# Fitting a helical minibinder to MntR

This site on MntR, a transcriptional regulator from an unclassified Treponema, poses a problem of mixed chemistry. Its largely helical surface scatters greasy side chains among charged and polar ones, and a binder must cover the former without cutting the latter off from water or a partner.

Target sequence: MTQSLEDYLEVIGNLKNTNNNPRVKDIAAILKVSKPSVHTALHQLENKGMITHEHYGAITITKEGFKRYSDIKHRHDTLKQYLLQVLSVSAENAEKDACEMEHKMSDETFSKFEAKLAEHISSI

Starting binder, 69 residues: NEEDENLTLEEAFRRFIEARDRFIDFADYYILQKEEGKSEEEIKKLRKELKKVKDNYKEAYKRYKKAKQ

Computed backbone of the complex, before any changes:
């Protein structure tokens, strides 16, 4: 799945987790992209089995889609907290840099970030 | 029993995120109490609670990883 599709899936999952129904306009505003771009991404996510359309056109995340979303969100949150807590990066840059780092990191490298964060918090 | 053994991935993930956030928040609180000069007895109680919150986070993470498989 492409990096941009992962960003779309992450936004959709975050909206669902906060009891908000994903709407095209909300996704477009969060990602700062056009509504046609959102429609294209939704089609691609559906074709990949990550989401489905409900009877009323609502977006539902599939089991496989949620598996991918949970991985992406866990990476995002871990990297952000590492930047905040271990490196004392500003909140704005920690969010921005975590978003860019989360898509291209090997499982080994991520697990090392995760372990170091847990060690840092526990040493307090 | 199905709720305990067959937590949905969504529920296991939600519990994991909540436990992680609680652990991070409590660690921050613990640091603030140490910096404010709380008594040794108070700090000892807080450290014991921090360990419980950390252990709960580890258990929630384990359940999430299991549900994801």
């Amino acid at each position: 799945m492409t990096q941009s599709l992962e960003d779309y899936l992450e936004v959709i999952g975050n909206l669902k987790n906060t009891n908000n129904n994903p709407r095209v306009k909300d996704i477009a505003a969060i990602l700062k992209v056009s509504k046609p771009s959102v429609h294209t991404a939704l089609h691609q996510l559906e074709n990949k089995g990550m989401i489905t359309h409900e009877h009323y056109g609502a977006i539902t995340i599939t089991k496989e889609g949620f598996k991918r979303y949970s991985d992406i969100k866990h990476r995002h949150d871990t990297l952000k907290q590492y930047l905040l807590q271990v490196l004392s990066v500003s909140a704005e840059n920690a969010e921005k840099d975590a978003c860019e780092m989360e898509h291209k990191m090997s499982d080994e490298t991520f697990s090392k970030f995760e372990a170091k964060l847990a060690e840092h918090i526990s040493s307090i | 029993n199905e709720e305990d053994e067959n937590l949905t991935l969504e529920e296991a993930f939600r519990r994991f995120i909540e436990a992680r956030d609680r652990f991070i928040d409590f660690a921050d609180y613990y640091i603030l109490q140490k910096e404010e000069g709380k008594s040794e007895e108070e700090i000892k109680k807080l450290r014991k609670e921090l360990k419980k919150v950390k252990d709960n986070y580890k258990e929630a993470y384990k359940r999430y990883k299991k549900a994801k498989q």

All structures and binding outcomes here come from a model, and none is measured. The binder meets the target with two helices: the positions discussed from 9 to 31 lie on the first, and those from 47 to 68 on the second. Each mutant is made from, and compared with, the best design so far, called the template.

## The first helix and its neighbours

What do F13M, R20E, F23W and Y61F do together? They cause a large predicted loss, with no reliable bound pose. In the template, Phe13 rests on target Phe66, Ser70 and Lys73, Phe23 meets target Ile121, and Tyr61 hydrogen-bonds to target Glu114. Binder Arg20 forms a salt bridge with target Asp77, so glutamate may turn attraction into repulsion, though no swap is isolated.

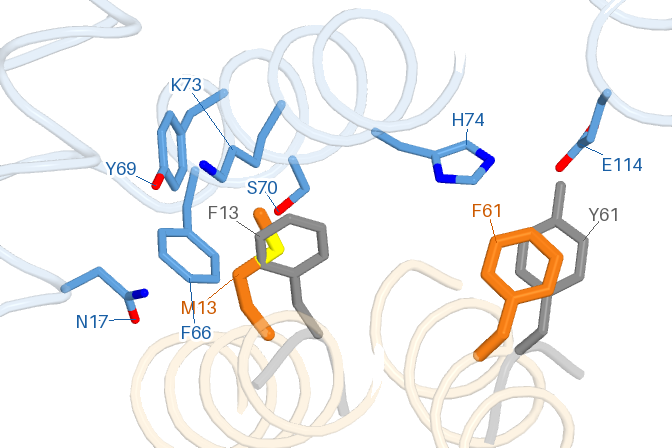
F13M and Y61F near target Phe66, Ser70, Lys73 and Glu114, with old side chains gray, new ones orange and target residues blue. Dashes in these pictures mark polar contacts in a single prediction; the text follows the consensus of the predictions, so the two can differ.

How do L9S, E10F, F13M and D28Y fare? Predicted binding is sharply reduced, and the binder's placement becomes uncertain. The first three swaps alter residues that cover target Phe66, whereas binder Asp28 only grazes target Gln85. Disturbing that cover is a plausible cause.

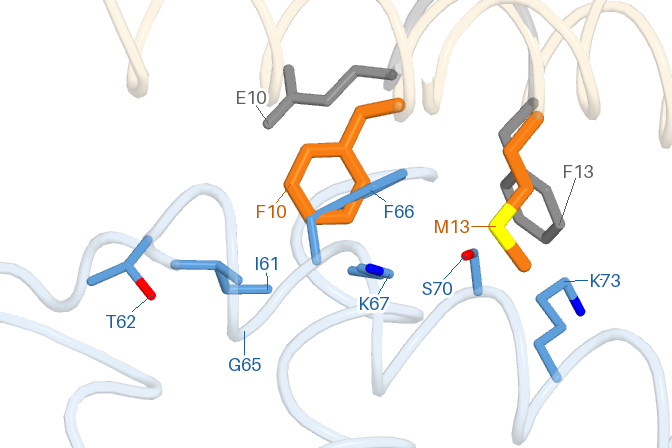
F13M and E10F, overlaid on the template's pose, near target Phe66, Lys67 and Ser70.

What about L9K alone? It comes out far behind in the prediction. Binder Leu9 lies against target Phe66 and Lys67, and with lysine no dependable pose remains. A positive charge probably suits neither the greasy contact nor the neighbouring target lysine.

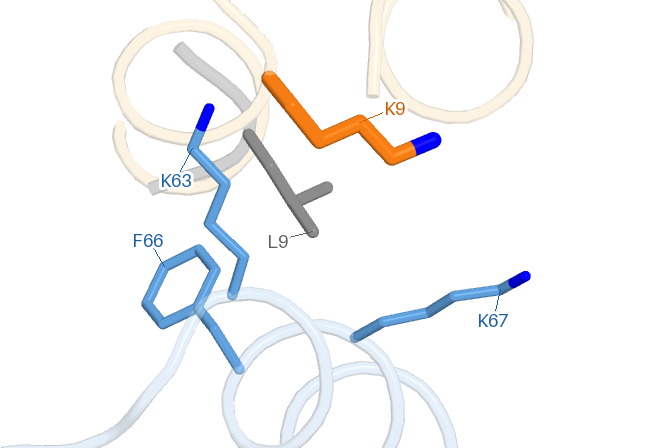
L9K beside target Lys63, Phe66 and Lys67.

What follows from L9N with F23Q? This mutant is expected to be a much weaker binder, and its pose is unresolved. Polar amides replace the hydrophobic groups facing target Phe66 and Ile121, and either swap could be costly.

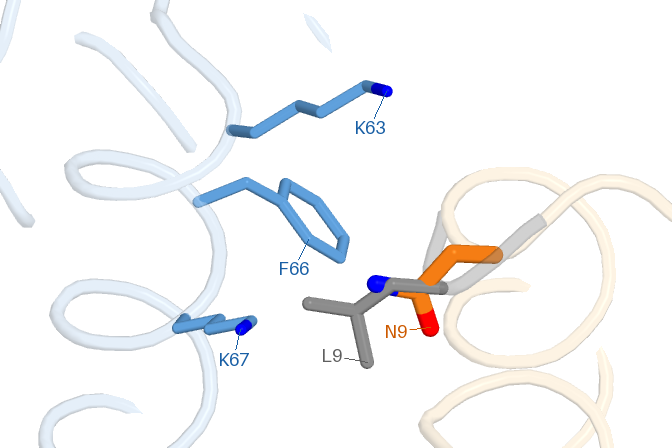
L9N beside target Lys63, Phe66 and Lys67.

## The two ends of the interface

How does A27Y compare? It brings a predicted gain and becomes the template. Binder Ala27 scarcely reaches target Ile121 and Ile124, while tyrosine settles against Ile124, which binder Tyr30 and Ile31 release. Elsewhere, binder Phe13 gains target Tyr69, binder Arg20 gains target Gln81, and binder Lys54 hydrogen-bonds to the backbone of target Ile121. The larger ring may fill a gap and seat the whole binder better.

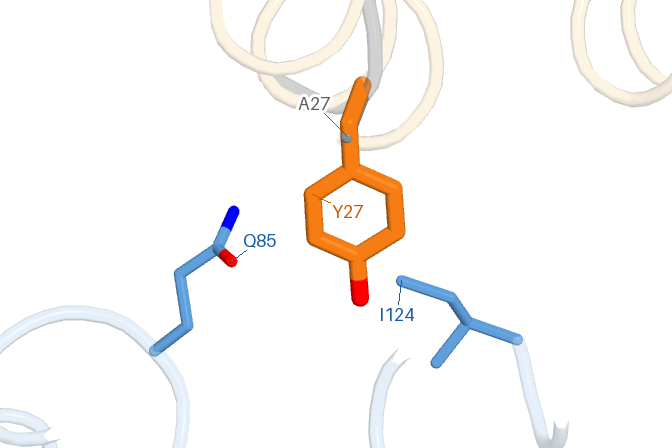
A27Y near target Gln85 and Ile124, with the old binder overlaid on the new pose.

What happens with E10W and F13K? The result is a large predicted loss. Binder Trp10 still meets target Phe66, but Lys13 leaves the phenylalanine's patch to pair with target Asp71 and touch His74. The pose shifts, and binder Leu9 loses its packing. The new salt bridge seems a poor trade for those contacts.

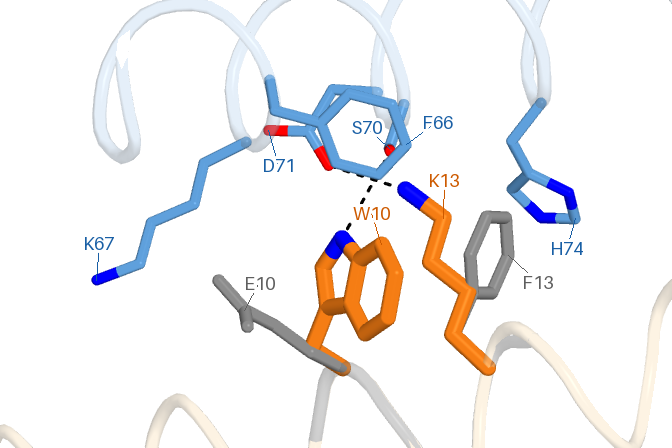
F13K and E10W near target Phe66, Asp71 and His74, with the old binder overlaid on the new pose.

Does R47K make a difference? Predicted binding is essentially unchanged, and the template stays. Binder Lys54 picks up a hydrogen bond to the backbone of target Ile124, but neither positive side chain at position 47 holds a lasting contact with the target.

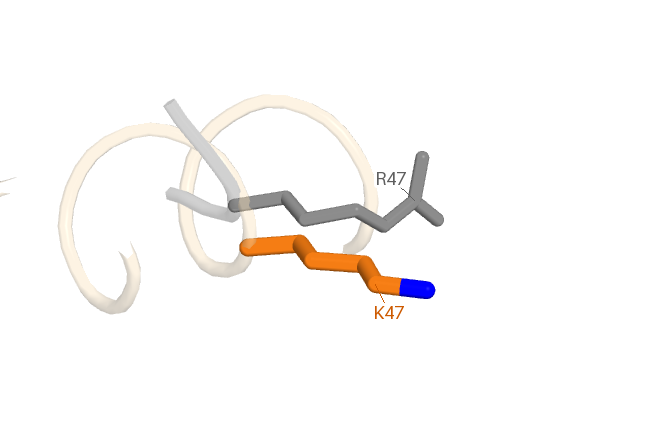
R47K, with no target residue near enough to draw.

What does L9I do? Predicted binding is reduced. Isoleucine touches target Phe66 and Lys67 just as leucine does, so the contacts do not explain the loss. Branching closer to the backbone may fit this helical position less well.

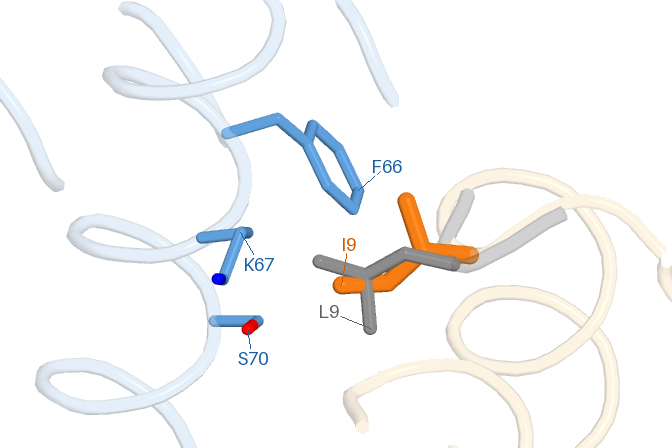
L9I beside target Phe66, Lys67 and Ser70.

## The second helix and the polar middle

Where do E10M, Y57T, Y64S and K68E lead? The mutant falls far behind in the prediction, without a trustworthy pose. The template's Tyr57 engages target Gln81 and Ile121, and its Tyr64 engages target Ser70 and His74. Both rings go, the side chain at binder position 10 changes beside target Phe66, and the charge paired with target Asp71 is reversed. Any of these could contribute.

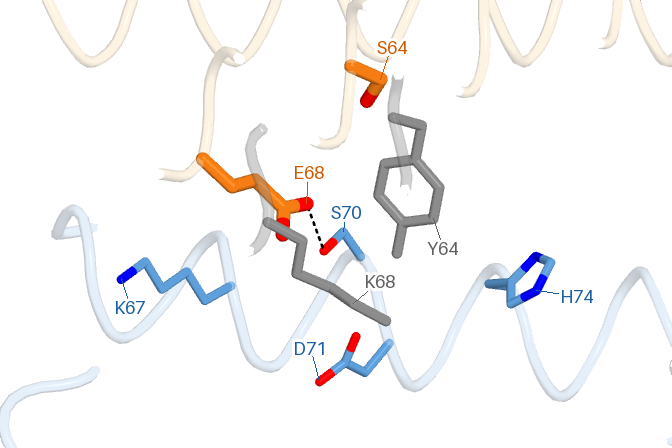
K68E and Y64S near target Lys67, Ser70, Asp71 and His74.

What is the effect of R14Q with L50Y? Predicted binding is greatly reduced. Binder position 14 still only brushes target Asn17. Binder Tyr50 reaches further than leucine, lying against target Ile121 and Ile124 and hydrogen-bonding to the Ile121 backbone. However, binder Lys54 loses its hold on that same residue, and binder Arg20 leaves target Gln81. The new ring may displace more useful contacts.

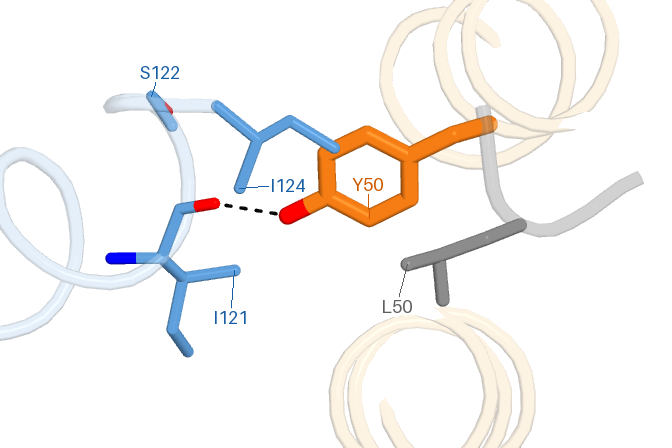
L50Y beside target Ile121, Ser122 and Ile124.

How does the combination L9M, E10R, R20E and Y64V perform? It gives a large predicted loss and no credible pose. Two swaps alter the packing around target Phe66, and valine removes the ring and hydroxyl that meet target Ser70. Binder Glu20 may again be repelled by target Asp77.

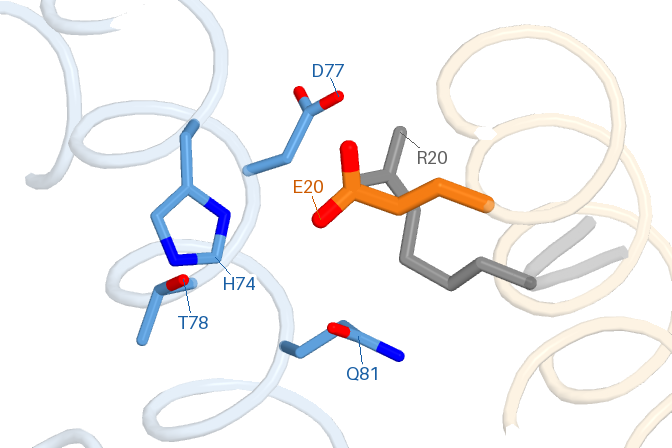
R20E near target His74, Asp77, Thr78 and Gln81.

And E10M, R20E, F23W and K68I? This too is expected to be a far weaker binder, and it cannot be placed with confidence. The swaps remove the salt-bridge partners of target Asp77 and Asp71 and change side chains facing target Phe66 and Ile121. Every mutant carrying R20E loses its pose, but always in the company of other swaps.

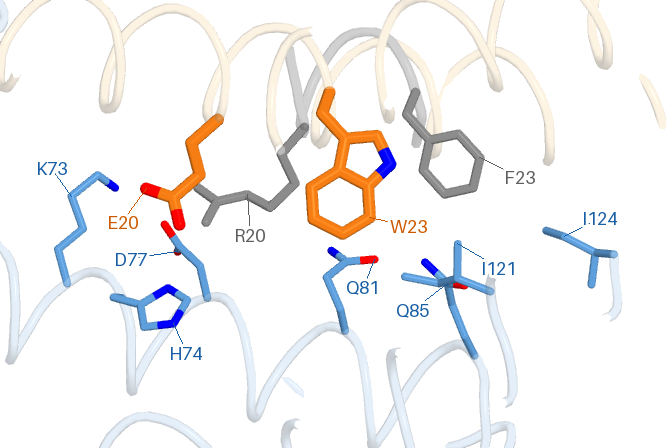
R20E and F23W near target Asp77, Gln81 and Ile121.

## The hydrophobic edges

What comes of the two tryptophans in E10W and Y27W? The pair comes out behind in the prediction. Binder Trp10 spreads beyond target Phe66 to neighbours including Ile61 and Tyr69, while binder Trp27 keeps target Ile124 and adds Leu84 and Gln85. Meanwhile, binder Leu9, Phe16 and Tyr61 lose target Lys67, His74 and Glu114, respectively. Added bulk may pull other parts of the interface out of place.

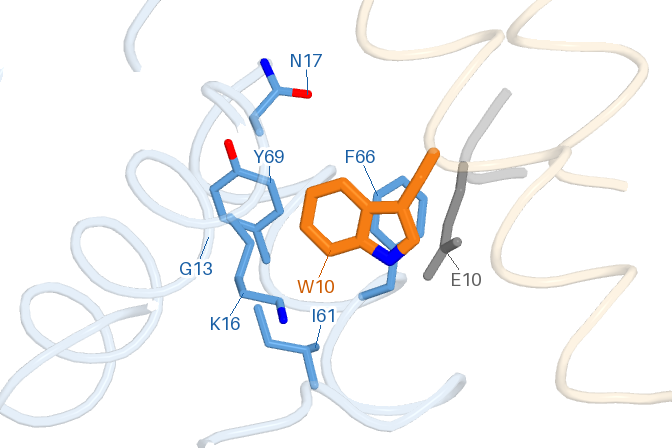
E10W among target Gly13, Lys16, Asn17, Ile61, Phe66 and Tyr69.

How does Y27V fare? It produces a predicted loss. Valine still touches target Ile124, but binder Arg20 loses target Gln81, and binder Lys54 loses its packing against target Ile121 and its bond to the Ser122 backbone. This supports the idea that tyrosine helps position the rest of the binder.

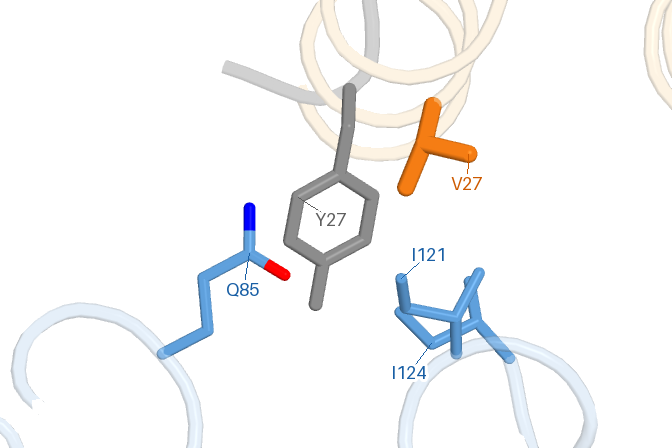
Y27V near target Gln85, Ile121 and Ile124.

## Charged and polar contacts along both helices

What do R20M and Y64W change? Predicted binding stays about level, and neither swap is kept. Binder Met20 touches target Asp77 without a salt bridge, and no longer puts a positive charge near target Lys73. Binder Trp64 keeps the packing against target Ser70 and His74 but drops tyrosine's hydrogen bonds. Either those polar links contribute little, or gains and losses cancel.

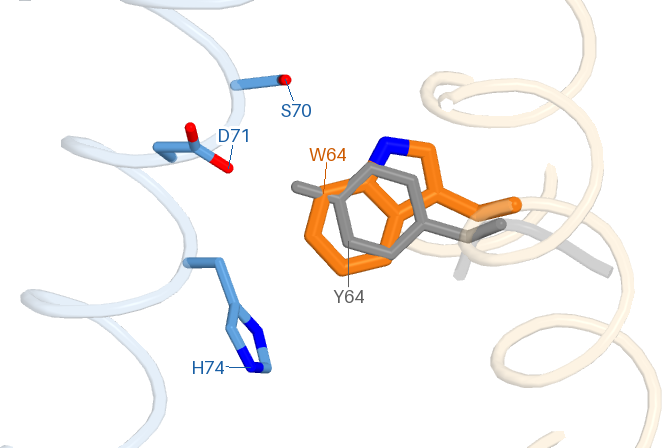
Y64W beside target Ser70, Asp71 and His74.

What about Y57F with K68I? The mutant is expected to be a weaker binder. Packing against target Ile121 and Lys67 survives, but binder position 57 loses its hydrogen bond to target Gln81, and position 68 its salt bridge to target Asp71. The pair does not reveal which swap matters.

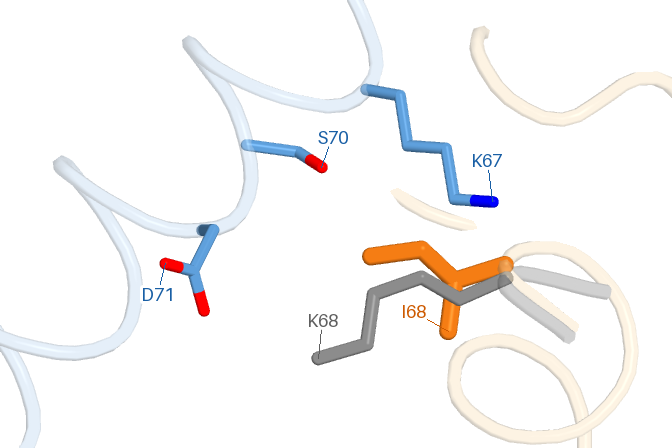
K68I beside target Lys67, Ser70 and Asp71.

How do R14P and K58R compare with the template? Predicted binding is improved, and both are carried forward. Binder Arg58 keeps lysine's hydrogen bond to target Ser122 and adds packing against Ile121. Binder Lys65 gains a salt bridge to target Glu114, although binder Tyr64 loses target Ser70. Proline usually strains a helix, and binder Pro14 only skims target Asn17 and Phe66, so its share in the result is unclear.

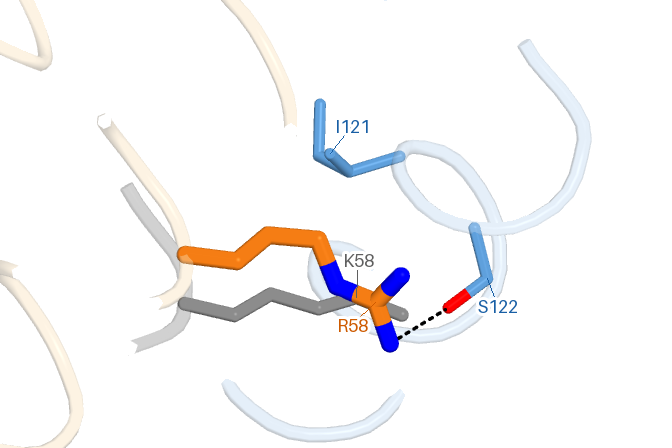
K58R beside target Ile121 and Ser122.

What happens with I17H, R47K, R58E and K68A? The mutant comes out ahead in the prediction and becomes the template. The swapped residues' own contacts do not explain why: His17 loosens from target Lys73, Lys47 has no steady partner, Glu58 keeps target Ile121 but loses Ser122, and Ala68 gives up the bridge to target Asp71. Binder Arg20, however, moves away from target Lys73 and trades its salt bridge for hydrogen bonds to target His74, Thr78 and the Asp77 backbone. That rearrangement may underlie the gain, though no single swap can be credited.

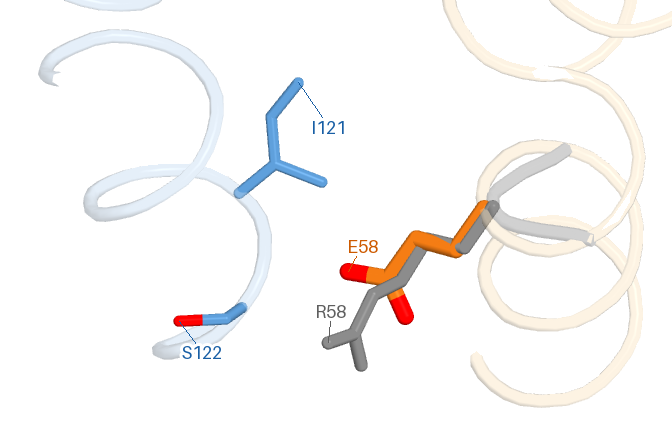
R58E beside target Ile121 and Ser122.

## What this target wants

That last mutant is the best overall, far ahead of the start in the prediction. Relative to the starting binder, it carries R14P, I17H, A27Y, R47K, K58E and K68A.

Final sequence: NEEDENLTLEEAFPRFHEARDRFIDFYDYYILQKEEGKSEEEIKKLKKELKKVKDNYEEAYKRYKKAAQ

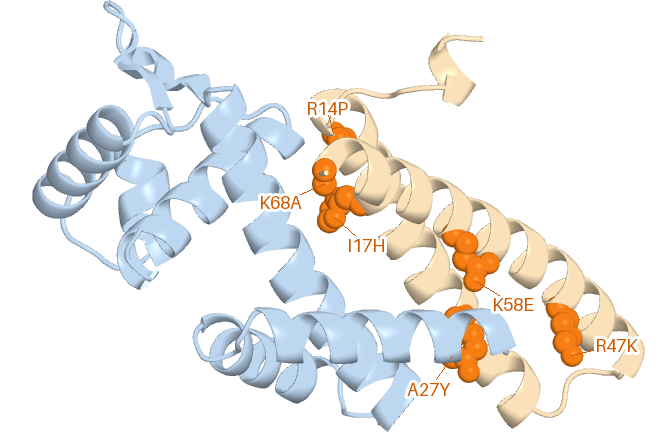
The final complex, with the target pale blue, the binder pale orange and side chains that differ from the start as orange spheres.

The predictions favor hydrophobic cover at both ends of the site. Around target Phe66, that means leucine at binder position 9 and, on the evidence of combined swaps, phenylalanine at 13. Around target Ile121 and Ile124, binder Phe23, Tyr27, Lys54, Tyr57 and Glu58 share the packing, with tyrosine at 27 preferred to alanine or valine.

Between these ends, the favored design mixes rings with polar partners. Binder Phe16 and Tyr64 cover target His74, binder Arg20 and Tyr57 hydrogen-bond to target Gln81, and binder Tyr61 and Lys65 engage target Glu114. Salt bridges to target Asp71 and Asp77 appear dispensable.

The predictions argue against lysine or isoleucine at binder position 9. Less directly, they discourage a charge at 13, an acid at 20, small replacements for the tyrosines at 57 and 64, and extra bulk that wins new contacts at the expense of established ones.